Designing a minibinder against NAD(P)H-hydrate dehydratase

An aspartate sits near the start of a largely nonpolar helix in our target, NAD(P)H-hydrate dehydratase from Thermoplasmata. Every structure and change in binding below is computed, not measured.

Target sequence: MEALKNLDCCGNVVFTPHAGEFKKLTGIKLPNDLEKRKEIVRKEAEKRNAVILLKGAIDIISDGKHIKLNRIHNEAMTVGGTGDVLAGIAVALLSKGIKPFNSACMAAFINGMAGNMAFEEKSYGMLASDIIEKIPEVIKEYVE

Starting binder: MLIKVRSRDDKEYYIFTDSDDPREILRAYKKVVRAIFGDDDGSKVELEFKKYPAKELEEIIKKQ

Folding the sequences together gives this model.
Amino acid sequence: MEALKNLDCCGNVVFTPHAGEFKKLTGIKLPNDLEKRKEIVRKEAEKRNAVILLKGAIDIISDGKHIKLNRIHNEAMTVGGTGDVLAGIAVALLSKGIKPFNSACMAAFINGMAGNMAFEEKSYGMLASDIIEKIPEVIKEYVE
Amino acid sequence: MLIKVRSRDDKEYYIFTDSDDPREILRAYKKVVRAIFGDDDGSKVELEFKKYPAKELEEIIKKQ
Repeated sequence: MEALKNLDCCGNVVFTPHAGEFKKLTGIKLPNDLEKRKEIVRKEAEKRNAVILLKGAIDIISDGKHIKLNRIHNEAMTVGGTGDVLAGIAVALLSKGIKPFNSACMAAFINGMAGNMAFEEKSYGMLASDIIEKIPEVIKEYVE
Repeated sequence: MLIKVRSRDDKEYYIFTDSDDPREILRAYKKVVRAIFGDDDGSKVELEFKKYPAKELEEIIKKQ
């Protein structure tokens, strides 16, 4: 029963906003308190029957019933293109049949871990393309 | 941006993102497909990139 509930809990839409876009989407300025942010994200995902991956210092991912946090990333991942990389990873997972909530959670983790590997190599000189080049290593090490 | 994804199981998914560079999105997409799935079977997968008006968002959400 629990597995069936998890499989049935979300629609076919994923939003990947940062806080500013979240405000544009929902009208809500997110508070700093993590527990309040988590509940707001969950309720807005439930209301829309969608997955929301709120990007931030701690990513908050919810399908309206479940909440997953992702802390795996670094300060250099504010460079242009990191959001494009995240979206591309999520698209690939969805295209191969992985359900929306799991796709969002995996994409946040893969993007953040690849970004950390790129940061180890290039520090603040890293680019979005460096993140992309680390994706296979992350998958080999942590996903397979 | 709106990304429409028709999965290999013929289900449609939609990603709404503030990202706007399809080329970078496609690079990451290809890297993941090859690394996880071992092939580049794009023939059964459709990707559509749109700058979206609010109407399309509302329709997609209602459709579920």

That aspartate is Asp84. The 64-residue binder covers its helix and pairs with the target strand around Val14. Three-letter names denote target residues, while spelled-out names and bare positions denote the binder's. Each mutant is compared with the incumbent, the best design so far, which stays unless beaten.

1. Q: Would you keep or drop arginine 8 to lysine, alanine 35 to leucine, isoleucine 36 to valine and valine 45 to isoleucine? Loop positions 8 and 45 touch Ser95, while helix positions 35 and 36 touch Ile139.
A: Drop them; predicted binding suffers. Leucine 35 loses Ile139 and may fit poorly, while the other three keep their contacts.

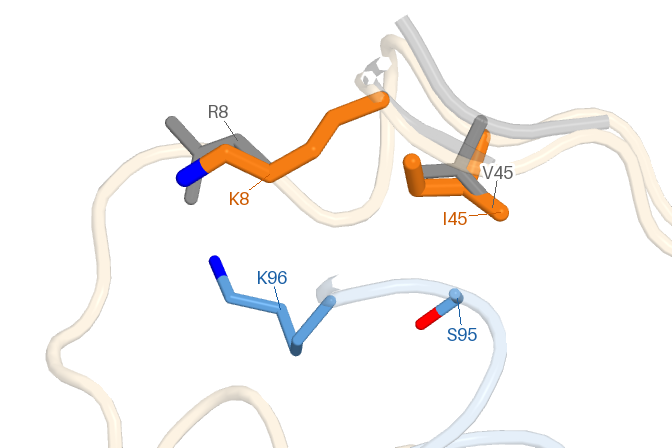
Arginine 8 to lysine and valine 45 to isoleucine near Ser95 and Lys96, with old side chains gray, new ones orange and target residues blue. Dashes in these pictures mark polar contacts in a single prediction; the description keeps to bonds found in a majority of the models.

2. Q: Should I expect a boost from phenylalanine 16 to isoleucine, glutamate 24 to lysine, alanine 35 to serine and glutamine 64 to glutamate? The originals touch Phe15, Ile132, Pro136 and Asn49, respectively.
A: No, a decline is predicted. Isoleucine 16 preserves the strand pairing, but lysine 24 leaves Ile132 and glutamate 64 loses the Asn49 hydrogen bond. Either loss could contribute.

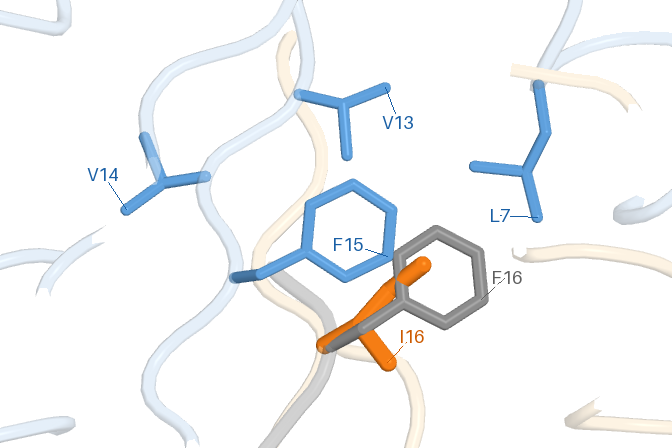
Phenylalanine 16 to isoleucine beside Val13 and Phe15.

3. Q: Verdict on arginine 8 to glutamate, alanine 35 to tryptophan, leucine 47 to tyrosine and glutamine 64 to methionine? These positions meet Lys96, Ile139, Val91 and Asn49, respectively.
A: Detrimental, by prediction. Glutamate 8 turns a like-charge pairing with Lys96 into a salt bridge, but the other three contacts vanish, probably outweighing it.

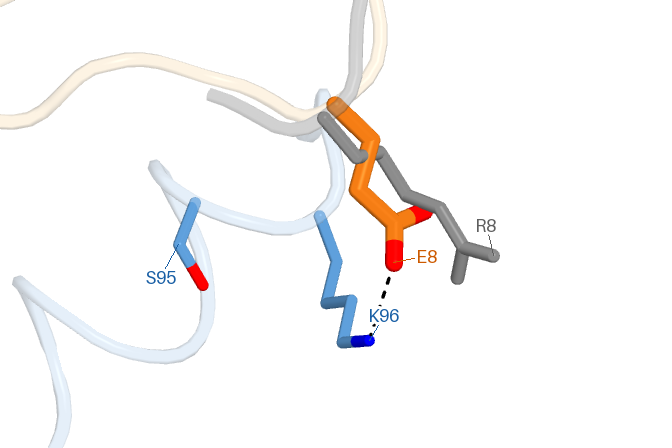
Arginine 8 to glutamate beside Ser95 and Lys96.

4. Q: Could aspartate 18 to glutamate, tyrosine 29 to isoleucine and leucine 57 to aspartate weaken the interaction? Aspartate 18 bonds to His18 and Lys55, tyrosine 29 covers Val91 and Ala92, and leucine 57 touches Phe15.
A: Yes, weakening is predicted. Glutamate 18 loses both bonds and lies against the like-charged Glu21. Isoleucine 29 trades Ala92 for Gly88, and aspartate 57, an unlikely partner for an aromatic ring, leaves Phe15.

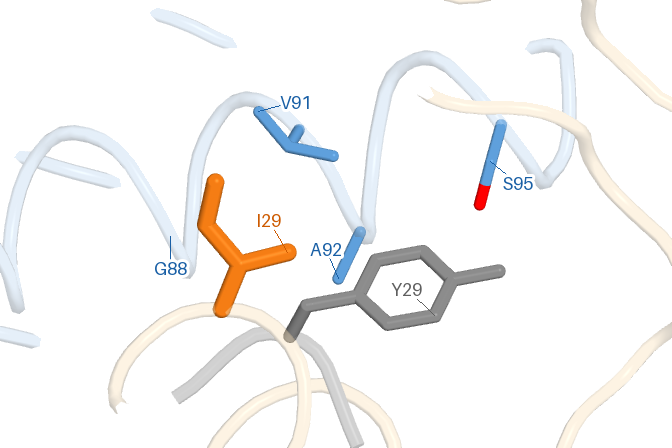
Tyrosine 29 to isoleucine near Gly88, Val91 and Ala92.

5. Q: What's the verdict on arginine 8 to glutamine, tyrosine 13 to glutamate, threonine 17 to proline and alanine 35 to isoleucine? In order, they contact Lys96, Leu94, Thr16 and Pro136.
A: Very unfavourable, with much weaker predicted binding. No reliable arrangement emerges, so contacts cannot explain it. Plausibly, proline distorts the pairing strand or glutamate puts charge against nonpolar Leu94.

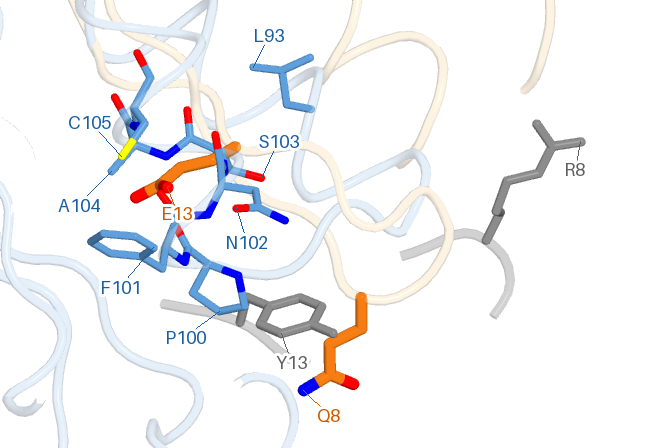
Tyrosine 13 to glutamate and arginine 8 to glutamine, overlaid on the incumbent's pose near Leu93 and Pro100.

6. Q: Would you keep or drop valine 5 to phenylalanine, valine 33 to tyrosine and isoleucine 61 to phenylalanine? Valine 5 rests on Val91, Leu94 and Ser95, valine 33 on Ala92 and Lys96, and isoleucine 61 grazes Phe15.
A: Drop them; modelled binding suffers. Phenylalanine 5 adds no partners, tyrosine 33 leaves Lys96, and phenylalanine 61 makes no lasting contact. The rings may be too bulky together.

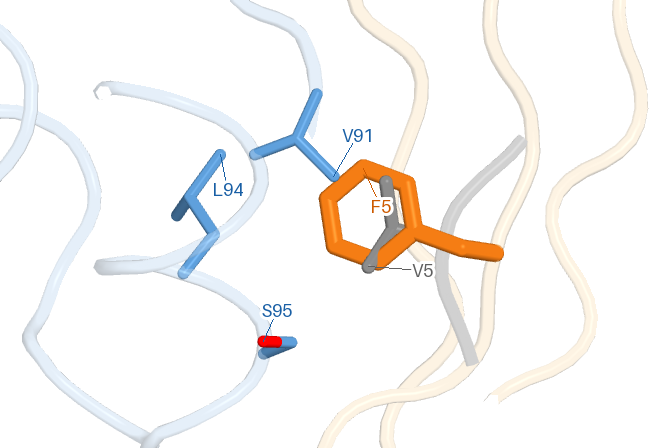
Valine 5 to phenylalanine against Val91, Leu94 and Ser95.

7. Q: Should I expect a boost from arginine 8 to valine, isoleucine 15 to leucine and isoleucine 61 to leucine? Arginine 8 lies near Lys96, strand residue 15 touches Ala90, Val91 and Leu94, and 61 skims Phe15.
A: Yes, a boost is predicted, making this the incumbent. Valine 8 keeps the backbone bond to Ser95 without the like charge. Leucine 15 shifts toward Val14 and Ala87, and leucine 61 settles onto Val13, Phe15 and Arg48. Less repulsion and better packing may both help.

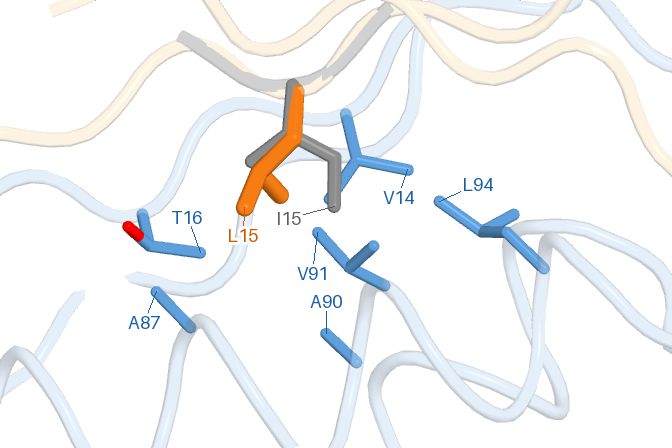
Isoleucine 15 to leucine among Val14, Ala87, Val91 and Leu94.

8. Q: Verdict on glutamate 12 to methionine, leucine 15 to isoleucine and leucine 61 to phenylalanine? Position 12 bonds to Asn12 through its backbone, and the leucines touch Val14 and Val13, respectively.
A: Predicted to be detrimental. Methionine 12 keeps its bond, isoleucine 15 returns toward Ala90 and Leu94, and phenylalanine 61 trades Val13 for Leu25. Losing side-chain packing on the target strand may be the cost.

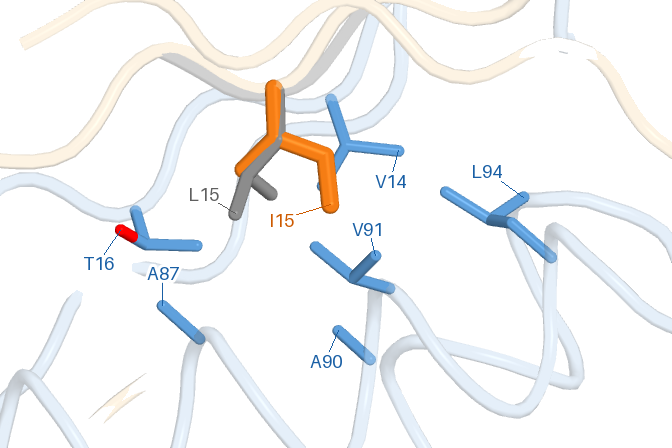
Leucine 15 to isoleucine among Val14, Ala87, Ala90 and Leu94.

9. Q: Could lysine 11 to isoleucine, aspartate 20 to asparagine and glutamine 64 to methionine weaken the interaction? Lysine 11 has no regular partner, aspartate 20's backbone bonds to Asp84, and glutamine 64 bonds to the backbone of Asn12, Val13, Arg48 and Asn49.
A: Yes, severely, by prediction. The complex cannot be placed with confidence, leaving the cause uncertain, although methionine's side chain cannot reproduce glutamine's hydrogen bonds.

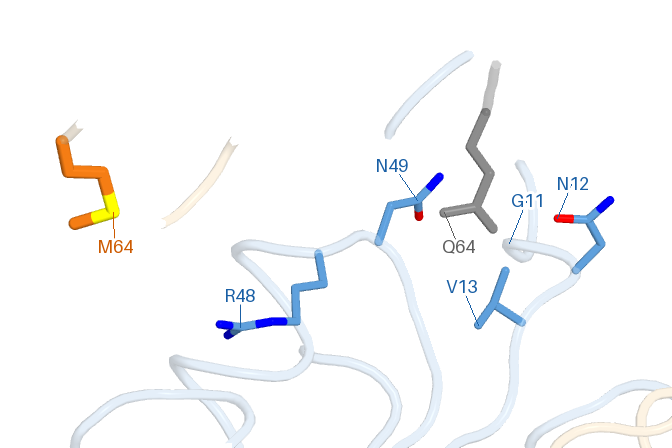
Glutamine 64 to methionine, overlaid on the incumbent's pose near Asn12, Val13, Arg48 and Asn49.

10. Q: What's the verdict on isoleucine 3 to tyrosine, serine 7 to tyrosine and lysine 31 to asparagine? The first two touch Val91 and Ser95. Lysine 31 lies along Ile132, Ile135 and Pro136 and pairs with Glu133.
A: Very unfavourable; computed binding falls sharply. Both tyrosines lose those contacts, and neighbouring valine 8 detaches, suggesting a displaced strand. Asparagine 31, short and uncharged, retains only Ile132.

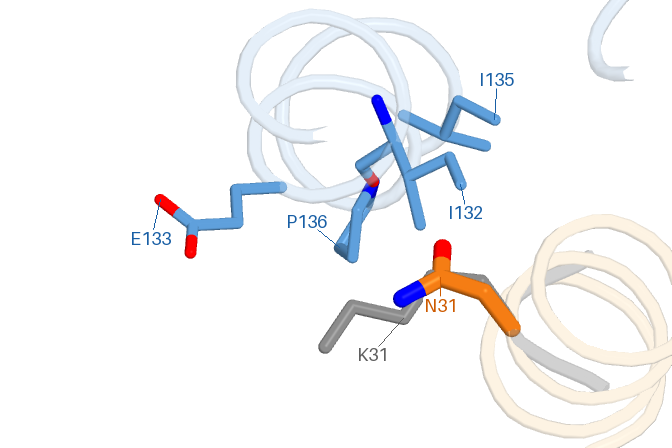
Lysine 31 to asparagine beside Ile132, Glu133 and Pro136.

11. Q: Would you keep or drop valine 5 to isoleucine, serine 19 to glycine, glutamate 24 to methionine and leucine 57 to isoleucine? Position 5 touches Val91 and Ser95, 19 bonds to the backbone of Gly83 and Asp84, 24 lies against Asp84, and 57 meets Phe15.
A: Keep them; predicted binding improves, giving a new incumbent. Isoleucine 5 adds Leu94, and isoleucine 57 holds Phe15. Methionine 24 removes a negative charge beside Asp84 and reaches Val85 and Ile132. These gains apparently outweigh the serine's lost bonds.

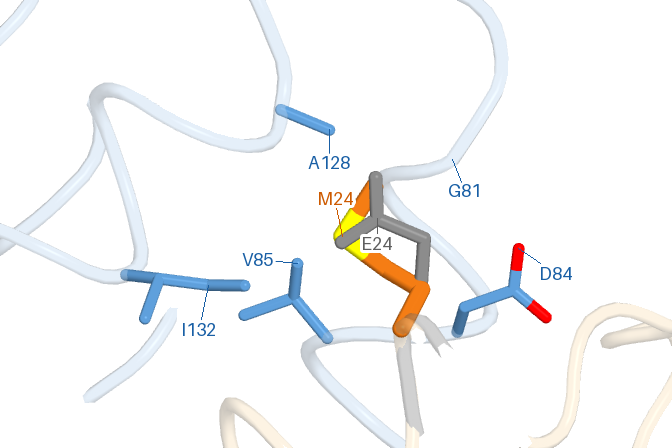
Glutamate 24 to methionine near Asp84, Val85 and Ile132.

12. Q: Should I expect a boost from isoleucine 3 to valine, aspartate 40 to proline and isoleucine 60 to valine? Position 3 touches Val91, 40 forms a salt bridge with Lys96, and 60 brushes Val13.
A: No, expect a decline. Both valines keep their contacts, and aspartate 39 takes over the bridge that proline 40 loses, so contacts offer little explanation.

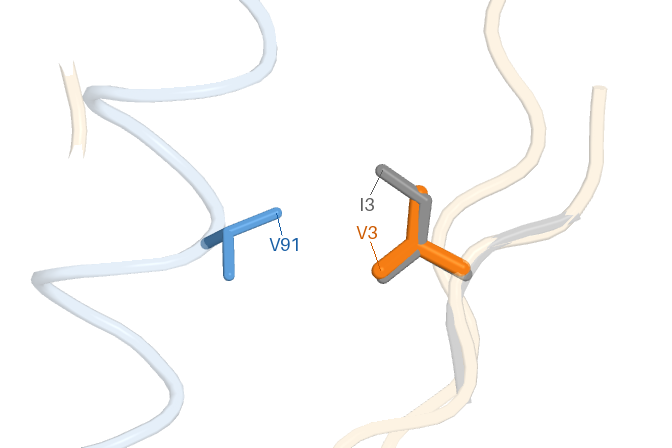
Isoleucine 3 to valine against Val91.

13. Q: Verdict on valine 8 to arginine, leucine 15 to isoleucine and methionine 24 to glutamate? They currently touch Ser95, Val14 and Val85, respectively.
A: Detrimental in the model. These reversions lose all three contacts and put like charges back beside Lys96 and Asp84, a plausible further penalty.

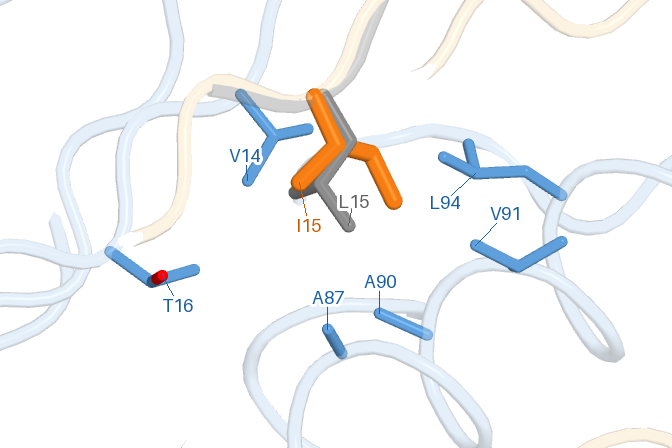
Leucine 15 to isoleucine near Val14, Ala87 and Val91.

14. Q: Could isoleucine 5 to valine, alanine 28 to glycine, lysine 62 to glutamine and lysine 63 to phenylalanine weaken the interaction? Position 5 touches Leu94, alanine 28 nestles against Val85, Gly88 and Ile132, and neither lysine has a steady partner.
A: Yes, modelled binding weakens. Valine 5 holds on and phenylalanine 63 finds Leu4, but glutamine 64 loses its bonds to Arg48 and Asn49. Glycine 28 only grazes the target and may also loosen its own helix.

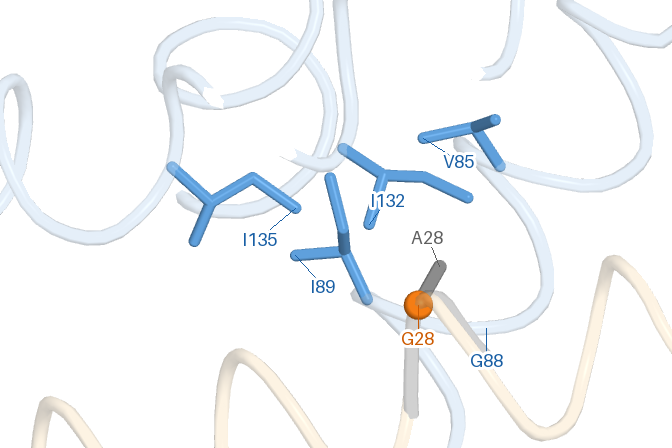
Alanine 28 to glycine near Val85, Gly88 and Ile132.

15. Q: What's the verdict on isoleucine 3 to valine, alanine 35 to isoleucine and alanine 54 to glutamine? Position 3 touches Val91, 35 touches Pro136 and Ile139, and 54 has no regular partner.
A: Neutral; predicted binding is about the same, so the incumbent stays. Contacts are unchanged, suggesting that these two mutations were not the main trouble at positions 3 and 35 in mutants 12 and 5.

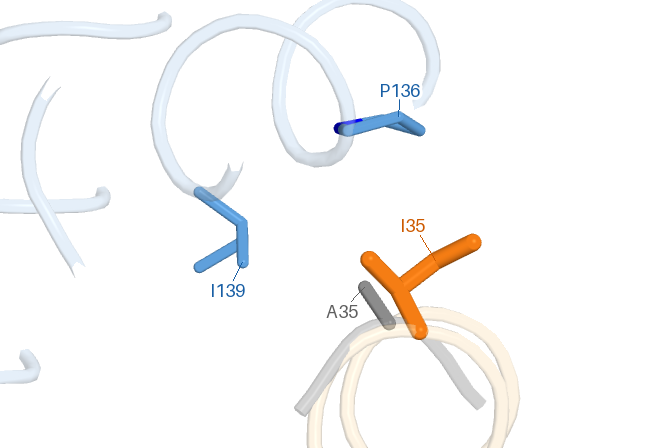
Alanine 35 to isoleucine against Pro136 and Ile139.

16. Q: Would you keep or drop leucine 15 to tyrosine, alanine 28 to tryptophan, lysine 63 to histidine and glutamine 64 to leucine? Positions 15, 28 and 64 meet Ala87, Gly88 and Asn49, respectively, while 63 is free.
A: Drop them; predicted binding suffers. Tyrosine 15 gains a hydrogen bond to Thr16, but leucine 64 loses glutamine's bonds. Tryptophan 28 shifts toward Asp84 and Ser129, perhaps crowding methionine 24, which leaves Val85 and Ile132.

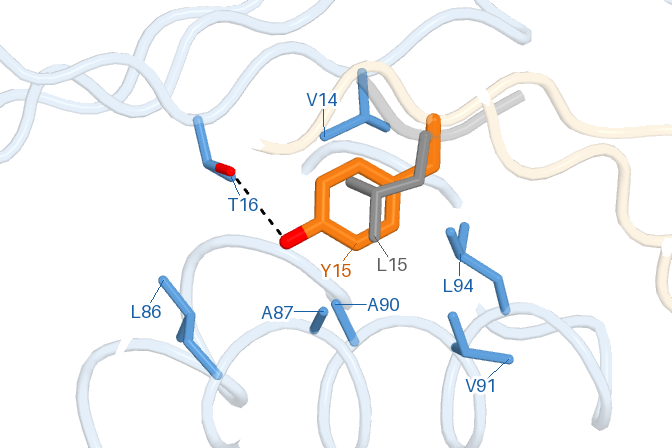
Leucine 15 to tyrosine near Val14, Thr16 and Ala87.

17. Q: Should I expect a boost from serine 7 to alanine, valine 32 to threonine and isoleucine 36 to leucine? Position 7 touches Ser95, 32 touches Ile89, Ala92 and Ile135, and 36 touches Ile139.
A: No, expect little change; the incumbent stays. Threonine 32 loses Ile135, but similar sizes probably preserve the remaining fit.

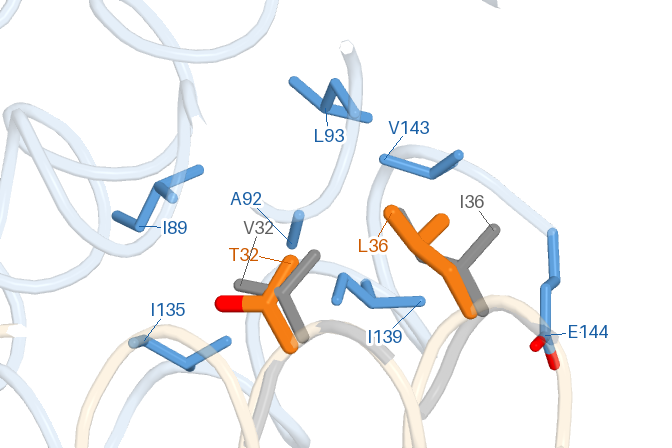
Valine 32 to threonine and isoleucine 36 to leucine near Ile89, Ile135 and Ile139.

18. Q: Verdict on tyrosine 14 to glutamate, aspartate 21 to glycine and isoleucine 57 to valine? Tyrosine 14 lies over Asn12 and Val13, aspartate 21's backbone bonds to Asp84, and 57 touches Phe15.
A: Detrimental, as computed. Backbone bonds and the Phe15 contact survive, but glutamate 14 loses the ring's packing and leucine 61 leaves Val13 and Arg48. That probably outweighs removing a like charge near Asp84.

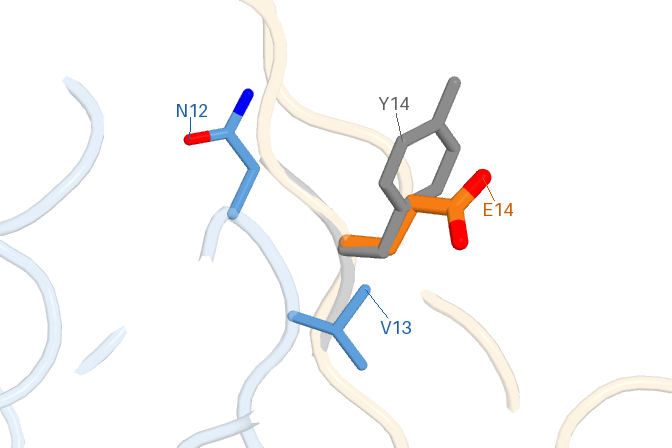
Tyrosine 14 to glutamate beside Asn12 and Val13.

The best design is mutant 11, which also carries the mutations of mutant 7 and is predicted to bind far better than the start. No mutation was tested alone, so the credit is shared.

Final binder: MLIKIRSVDDKEYYLFTDGDDPRMILRAYKKVVRAIFGDDDGSKVELEFKKYPAKEIEEILKKQ

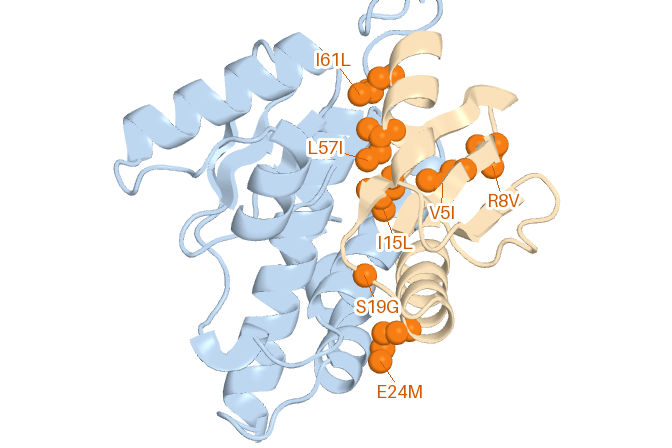
The final complex, with the target pale blue, the binder pale orange and side chains that differ from the start as orange spheres.

For this target, the predictions favour a binder strand, positions 12 to 17, paired with Asn12, Val14 and Thr16, with aromatics at 13 and 14 and leucine at 15. Medium nonpolar side chains suit 3, 5 and 47 over Val91, and 57 and 61 over Phe15. The first helix does best with methionine at 24, alanine at 28 and lysine at 31 beside Glu133. Valine at 8 near Lys96, aspartate at 18 for Lys55 and glutamine at 64 for hydrogen bonding complete the pattern.

The predictions argue against like charges at 8 and 24, proline in the pairing strand, and large rings at 3, 7, 28 and 33. Modest substitutions at 3, 7, 32, 35 and 36 appear tolerated.